The target is a MATH domain-containing protein: NPGPGFYTGKPGYKLCLRLHIQLPNSQRCANFISLFVHTMQGEYDSHLPWPFQGTIRLSILDQSEGLARQNHEEVMEAKPELLAFQRPTIHRNPKGFGYVTFMHLQALKQRTYVKDDTLLVRCEVVTRKILTNVRTDLLN

The starting nanobody, numbered sequentially like the target, is: QVQLQESGGGLVQPGGSLRLSCAASGSVKDIHRRGWYRQPPGKQREWVATISRTGNAQYADSVKGRFAISRDNAKNTVYLQMNDLKPEDTAVYYCNALLFLDESWGQGTQVTVSS

Folding the sequences together gives this model.
């Protein structure tokens, strides 16, 4: 099930995360975590550029302390031609963006990615077009 | 589209070493994570190692300490140094490139460890 929606800023896009475990009987992606982001209808949508543009960093956090800490991360650039990045016409965009093979379960057991039965997922968004347009449109 | 070509497989005695190479061509700037998988005889394909765009490596428990994955971005090539090879390492080895919403695979190279 997708997680609750969250905003990238105020103003900002509304997004939600979907995490899925690929079970052992999958031929190519057995024992992987899939991680996807979906755009959602948000209160700022009429003030934002569409399609969604920017850089998305998805992370599973290493919850250890100290200098040896190393998050598991993938960084992607939005592709404006894809439906996943279009302004959603219903509550949640049915097309997500992300990775089927985000992280292998054996790698998940290493370091301290799981602590107290808790896994922390982080989604960071940098929107270059919003930063350019915001200085013009949002100040009006 | 990304095309991947493995090389370096072969027959080796237990305790020996091999170095696999995987050259990428095509839309190489779209590649995020590179990896190696293997399919032992009669078994499902299993993950071996991955290396991030920045060089961070992760390994399956069965190969940790014996295998090393590395990346040469100038040549768009990923390597798998396999040391202290065991008969259970016998498999077809596939390289992999993680793309946005997709991934690309090589055709595989046979590694046989036999005494």
């Amino acid at each position: 099930n997708p997680g609750p929606g969250f905003y990238t800023g105020k103003p900002g896009y509304k997004l939600c995360l979907r995490l899925h475990i690929q079970l052992p009987n999958s031929q190519r992606c057995a024992n992987f975590i899939s991680l996807f982001v979906h755009t959602m209808q948000g209160e700022y949508d009429s003030h934002l550029p569409w399609p969604f543009q920017g850089t998305i960093r998805l992370s599973i956090l290493d919850q250890s302390e100290g200098l040896a800490r190393q998050n598991h991360e993938e960084v992607m650039e939005a592709k404006p031609e894809l439906l996943a990045f279009q302004r959603p016409t219903i509550h949640r965009n049915p097309k997500g963006f992300g990775y089927v093979t985000f992280m292998h379960l054996q790698a998940l057991k290493q370091r301290t990615y799981v602590k107290d039965d808790t896994l922390l997922v982080r989604c960071e968004v940098v929107t270059r077009k919003i930063l350019t347009n915001v200085r013009t449109d949002l100040l009006n | 589209q990304v095309q991947l070509q493995e090389s370096g497989g072969g027959l080796v005695q237990p305790g020996g070493s091999l170095r696999l190479s995987c050259a990428a061509s095509g839309s190489v700037k779209d590649i995020h994570r590179r990896g190696w998988y293997r399919q032992p005889p009669g078994k499902q394909r299993e993950w071996v190692a991955t290396i991030s765009r920045t060089g961070n490596a992760q390994y399956a428990d069965s190969v940790k300490g014996r295998f090393a994955i590395s990346r040469d971005n100038a040549k768009n090539t990923v390597y798998l140094q396999m040391n202290d090879l065991k008969p259970e390492d016998t498999a077809v080895y596939y390289c992999n490139a993680l793309l946005f919403l997709d991934e690309s695979w090589g055709q595989g190279t046979q590694v046989t460890v036999s005494s």

All structures and binding changes described here are computational predictions, not experimental observations.

In the model, R33G+L98Y+L101M appears to compromise binding. In the parent sequence, Arg33 of CDR1 forms a salt bridge with target Glu74 and hydrogen bonds to target Thr101 and Phe102; glycine keeps none of these. In CDR3, Tyr98 lies against target Phe32 and Thr101 instead of Tyr99, while Met101 trades target Phe36, Phe97 and Gly98 for Val100. The nanobody shifts, plausibly because two loops lose their footholds together.

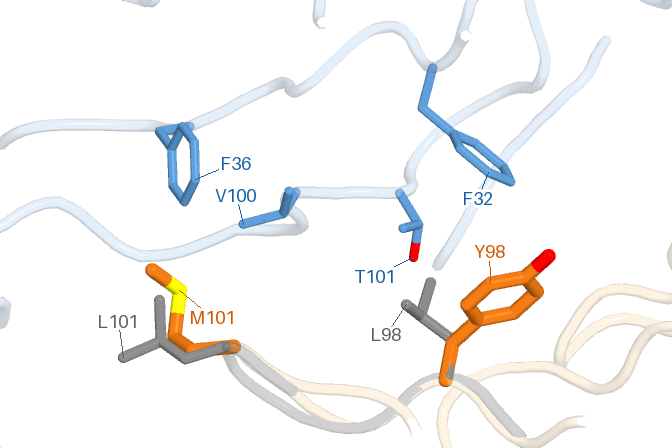
L101M and L98Y near target Phe32, Phe36, Val100 and Thr101, with the old binder laid onto the new pose (old side chains gray, new ones orange, target blue). In every panel, a dashed line is a polar contact in that particular model; a bond that most other predictions lack is treated as absent in the text.

Mutant H32Y+N56Q is predicted to behave as a weaker binder. Tyr32 preserves the histidine's packing against target Met76 and Tyr99 but loses its hydrogen bonds to Tyr99 and the Val75 backbone. In CDR2, Gln56 gives up a hydrogen bond to target Gln70 and reaches the backbone of Asn71 and Glu73. A reasonable inference is that position 32 needs histidine's polar nitrogens as well as a ring.

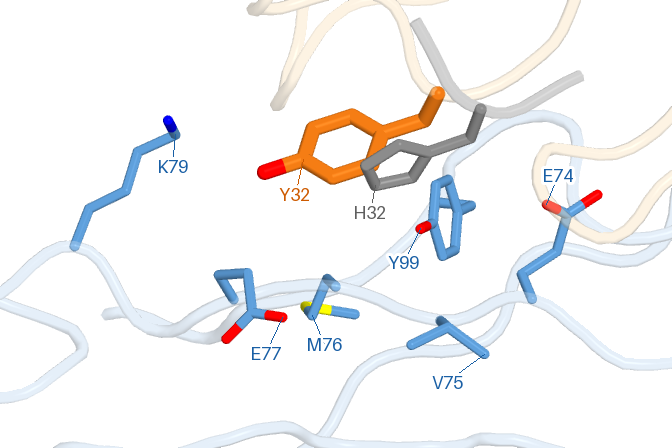
H32Y beside target Val75, Met76 and Tyr99.

The model suggests that D30N+Y59M+L99A severely hinders recognition of the target. No reliable complex emerges, which the old contacts do little to explain. Binder Asp30 and Leu99 only graze target Lys79 and Tyr99, respectively, and Tyr59 bonds to target Gln110 through its backbone, which methionine shares. These residues may instead help shape the nanobody.

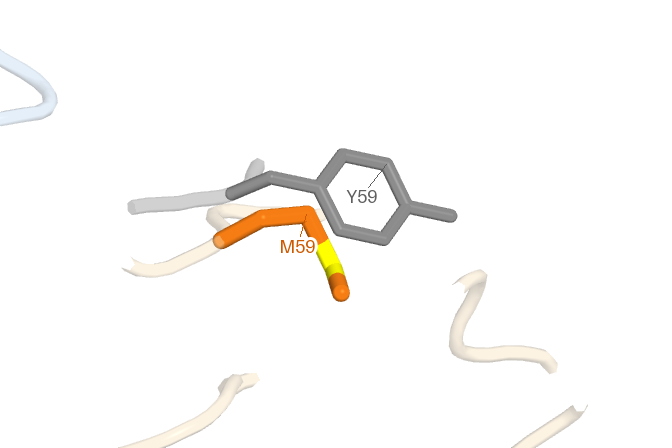
Y59M, with no target residue near enough to be drawn.

T54R+E103Q brings no predicted change in binding. Binder Thr54 has no lasting contact, and its replacement puts a positive charge near target Arg57. Gln103 loses the glutamate's hydrogen bond to target Thr101. Meanwhile, binder Arg33 releases the backbone of target Thr101 and Phe102 and settles against Glu74. These changes may be minor or may cancel, and the parent sequence is retained.

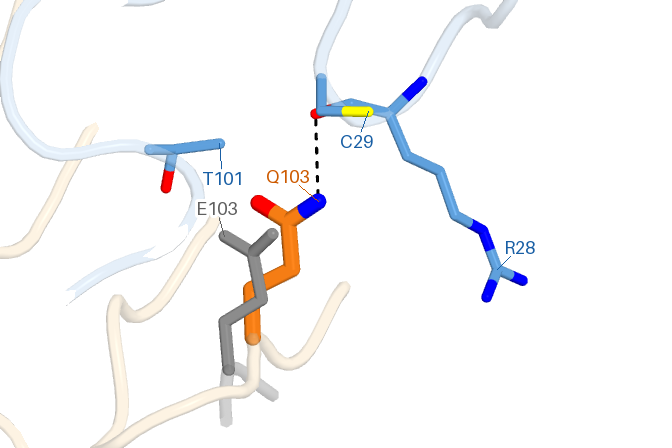
E103Q near target Arg28, Cys29 and Thr101.

By calculation, H32F+R33M+F100Q appears to weaken binding greatly. Phenylalanine cannot make the side-chain hydrogen bonds of His32, and methionine lacks the charge that pairs Arg33 with target Glu74. Polar glutamine replaces Phe100, whose ring rests among target Met76, Lys79, Leu82, Phe85 and Phe97. The mutant cannot be placed with confidence, and the three effects cannot be separated.

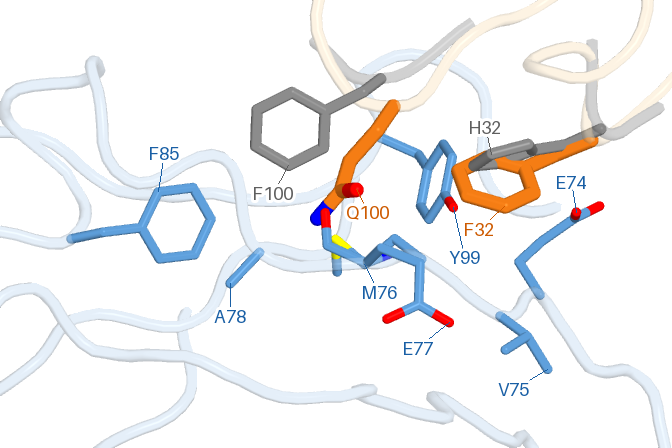
F100Q and H32F, laid onto the parent's pose, near target Val75, Met76, Phe85 and Tyr99.

Mutant R33T+L99I behaves in the model as a poorer binder. Thr33 still hydrogen bonds to target Thr101, but this short, neutral side chain cannot form the salt bridge with Glu74. Ile99 loses the leucine's faint contact with target Tyr99. The nanobody adopts a different pose, consistent with Arg33 helping to set its orientation.

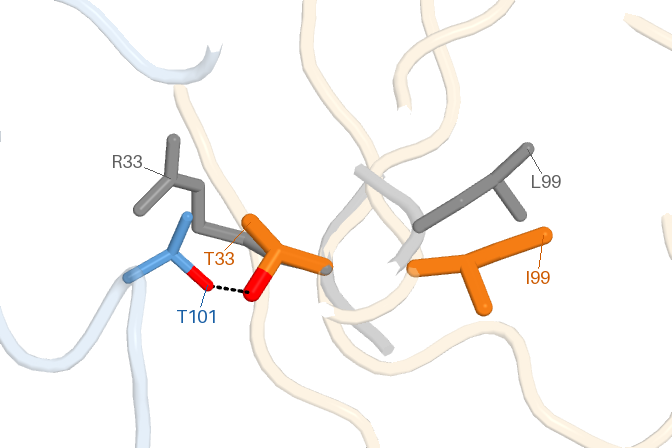
R33T and L99I with target Thr101, the old binder superposed on the new pose.

The prediction is that H32N+N56V+L98F strongly impairs recognition. Asn32 keeps a hydrogen bond to target Tyr99 but loses the bond to Val75 and the ring's packing. Val56 touches target Gln70 without hydrogen bonding, and Phe98, although larger than leucine, finds no steady partner. At position 32, tyrosine and asparagine thus each reproduce only part of what histidine does.

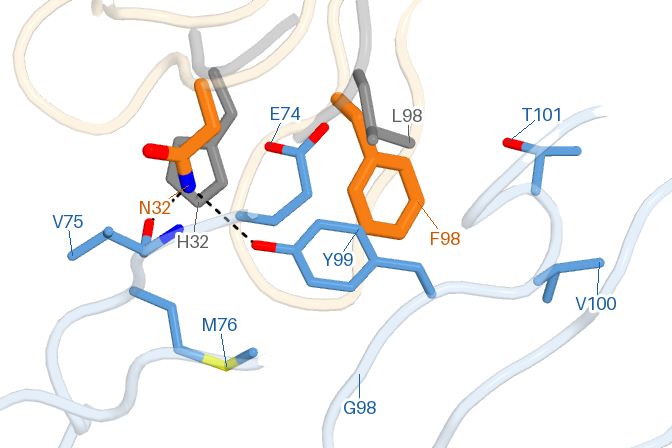
H32N and L98F near target Val75, Met76, Tyr99 and Thr101.

R33H+N56L+L99M gives a far worse predicted binder. Histidine is shorter than arginine and mostly uncharged, so it is an unlikely partner for target Glu74, and the Leu56 side chain cannot hydrogen bond to target Gln70. Binder Leu99 has little contact to lose. With no dependable structure for the mutant, this reasoning rests on the parent's contacts alone.

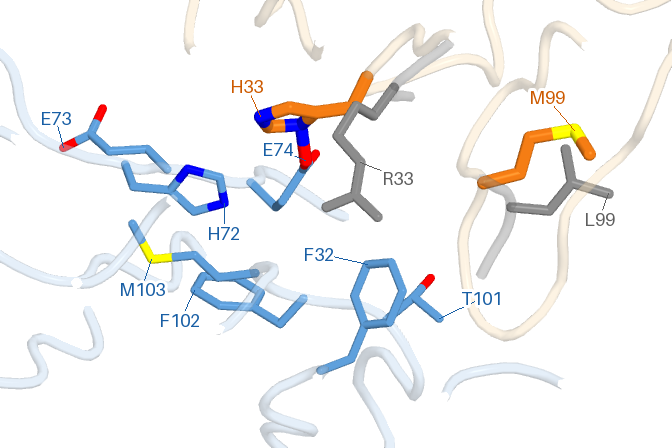
R33H and L99M with target His72, Glu74, Thr101 and Phe102.

As modelled, F100Y+L101G appears to compromise binding severely. Tyrosine adds a hydroxyl to a ring in largely nonpolar surroundings. Glycine removes the leucine that covers target Phe36, Phe97 and Gly98, and may also loosen CDR3. Either mutation could explain why no convincing binding mode is found.

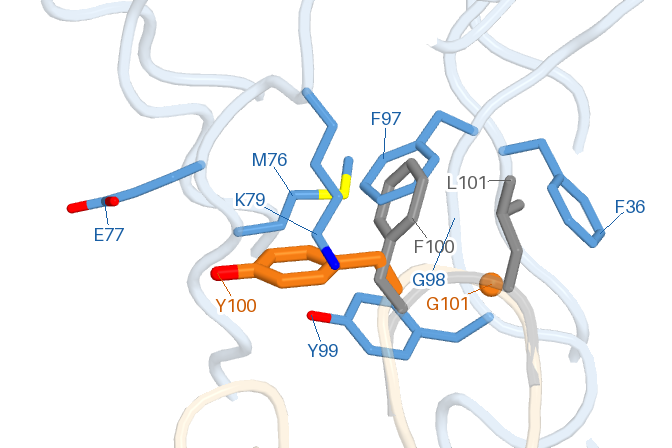
F100Y and L101G near target Phe36, Met76, Phe97 and Gly98.

Mutant R33K+R53N+L98I is expected to be a much weaker binder, and its placement is uncertain. Lysine keeps the charge of Arg33 but lacks its broad hydrogen-bonding group. Isoleucine alters the shape that meets target Tyr99, and Asn53 replaces an arginine that only brushes target Val75. Charge alone may not suffice at position 33, although the other mutations could be responsible.

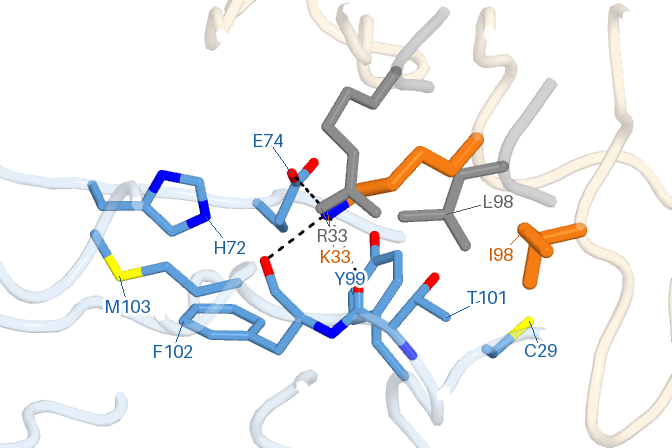
R33K and L98I beside target Glu74, Tyr99, Thr101 and Phe102.

The model indicates that D30K+L98R+F100L greatly hinders recognition, and it yields no trustworthy pose. Lys30 would bring a like charge toward target Lys79, while Arg98 would put a charge where leucine meets target Tyr99. Leu100 remains hydrophobic but has a different shape from phenylalanine. The added charges are plausible culprits, so leucine cannot be judged separately.

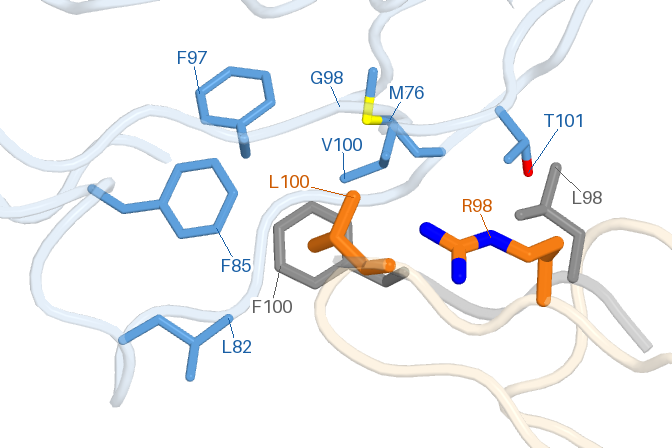
F100L and L98R near target Met76, Leu82, Phe85, Phe97 and Thr101.

T54R+F100A+E103Q gives a better predicted binder and becomes the parent sequence. Ala100 retains only target Phe97 from the ring's former partners, while Arg54 skims target Glu73 and Gln103 skims target Arg28 and Thr101. Because T54R+E103Q alone is neutral, the gain points to F100A, at least in this background. Lost packing does not explain an improvement; perhaps the bulky ring fits only with some strain.

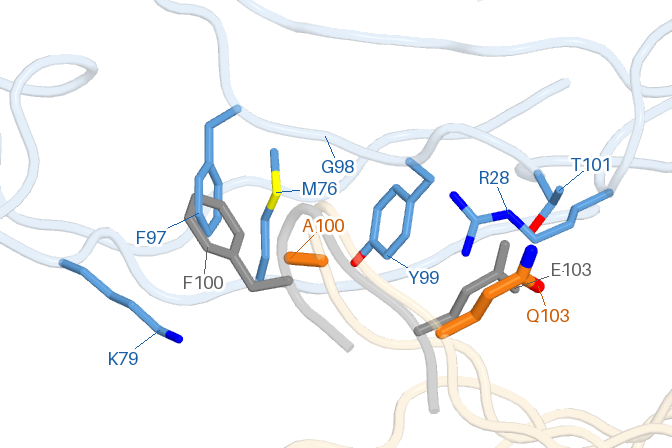
F100A and E103Q with target Arg28, Met76, Phe97 and Thr101.

In the model, N56Q+A100I appears to boost binding further, and both mutations are carried forward. Ile100 rests on target Met76 rather than Phe97, and Gln56 stays against target Gln70 without the hydrogen bond. Elsewhere, binder Arg53 gains a salt bridge with target Glu77, and His32 regains its bond to the target's Val75 backbone. Neither mutation is isolated, but tolerance of N56Q here casts suspicion on H32Y in their earlier pairing.

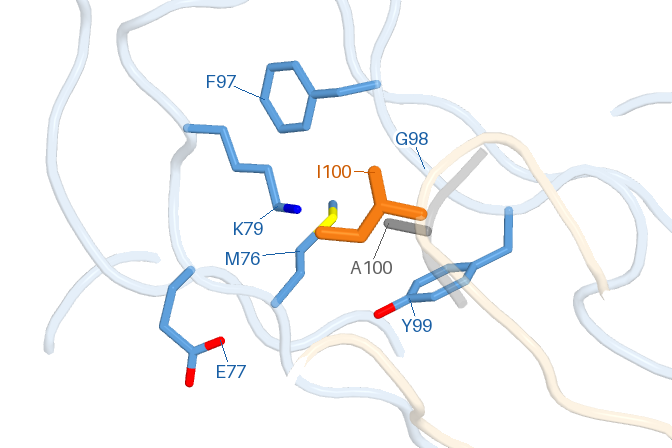
A100I near target Met76, Glu77, Phe97 and Tyr99.

Mutant L98S+I100A+D102T is predicted to bind less well than this new parent sequence. Ser98 exchanges leucine's packing against target Glu74, Tyr99 and Thr101 for a hydrogen bond to Thr101. Ala100 leaves target Met76 for Phe97, and Thr102 loses a marginal contact with target Val100. The bridge from binder Arg53 to target Glu77 also disappears, suggesting that Ile100 supports it indirectly.

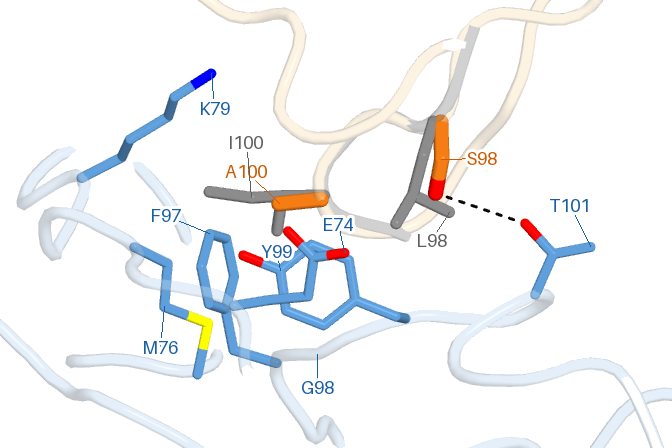
I100A and L98S among target Glu74, Met76, Phe97, Tyr99 and Thr101.

The model suggests that R34M+R54E+L98S enhances recognition, and all three mutations enter the parent sequence. Ser98 now hydrogen bonds to both the side chain and backbone of target Thr101. Neither Met34 nor Glu54 makes steady target contact, but Glu54 removes a possible repulsion with target Arg57. Binder Tyr37, Arg53 and Asp61 gain contacts with target His104, Val75 and Gln110, respectively. Since L98S also occurs in the preceding, weaker mutant, the credit belongs to the combination.

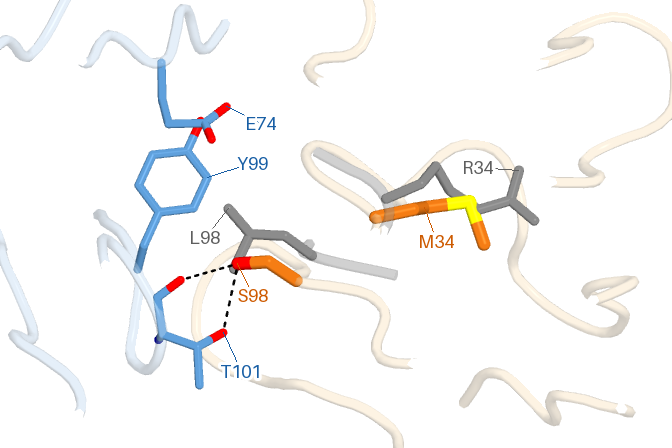
L98S and R34M with target Glu74, Tyr99 and Thr101.

E54R+I100A gives a worse predicted binder and is not kept. Arg54 again approaches the like charge of target Arg57, and Ala100 touches target Phe97 in place of Met76 and Tyr99. Binder Arg53 loses its bonds to target Val75 and Glu77. Both mutants that restore alanine break the Glu77 salt bridge, strengthening its inferred link to Ile100.

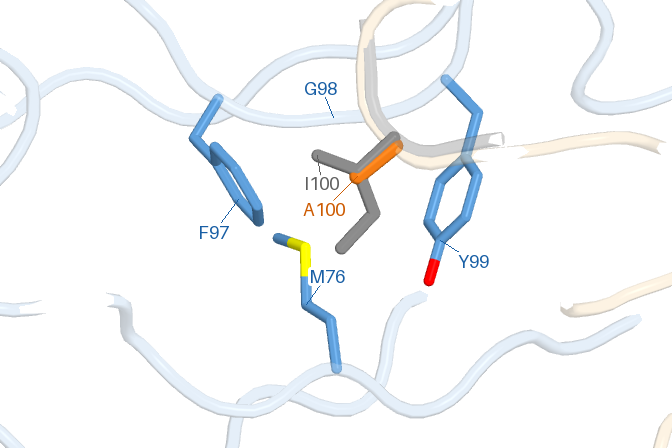
I100A beside target Met76, Phe97, Gly98 and Tyr99.

The best design is R34M+T54E+N56Q+L98S+F100I+E103Q, which has a confidently modelled interface and is predicted to bind far better than the starting nanobody: QVQLQESGGGLVQPGGSLRLSCAASGSVKDIHRMGWYRQPPGKQREWVATISREGQAQYADSVKGRFAISRDNAKNTVYLQMNDLKPEDTAVYYCNASLILDQSWGQGTQVTVSS

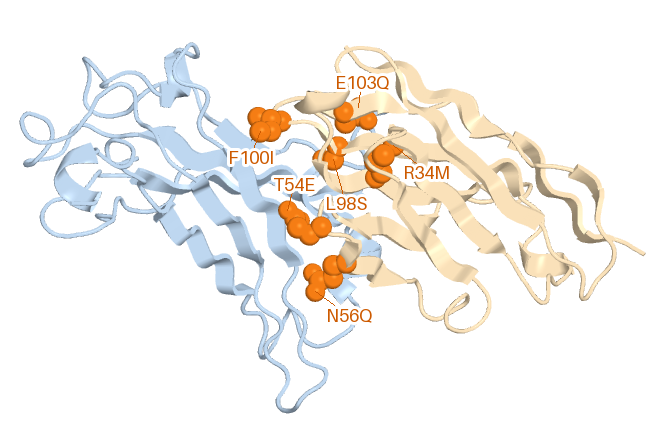
The final complex, with the target pale blue, the nanobody pale orange and side chains that differ from the start as orange spheres.

Against this target, the predictions favor keeping His32 and Arg33 in CDR1. Histidine combines packing and hydrogen bonding around target Val75, Met76 and Tyr99, while arginine pairs with target Glu74. Every mutant replacing either fares worse, although each carries other mutations too. Binder Asp30 and Arg53 add complementary charges for target Lys79 and Glu77, and framework Tyr37, Trp47 and Trp105 supply aromatic packing around target Phe32 and His104.

In CDR3, the predictions favor a small hydrogen-bonding serine at 98 facing target Thr101, a medium-sized hydrophobic isoleucine at 100 against target Met76 and Tyr99, and leucine at 101 against target Phe36 and Phe97. Glutamine is accommodated at binder positions 56 and 103, and the favored serine comes together with Met34 and Glu54. The predictions argue against an aromatic ring at 100 and, more tentatively, against shrinking Ile100 to alanine, bulky residues at 98, and positive charge near target Arg57.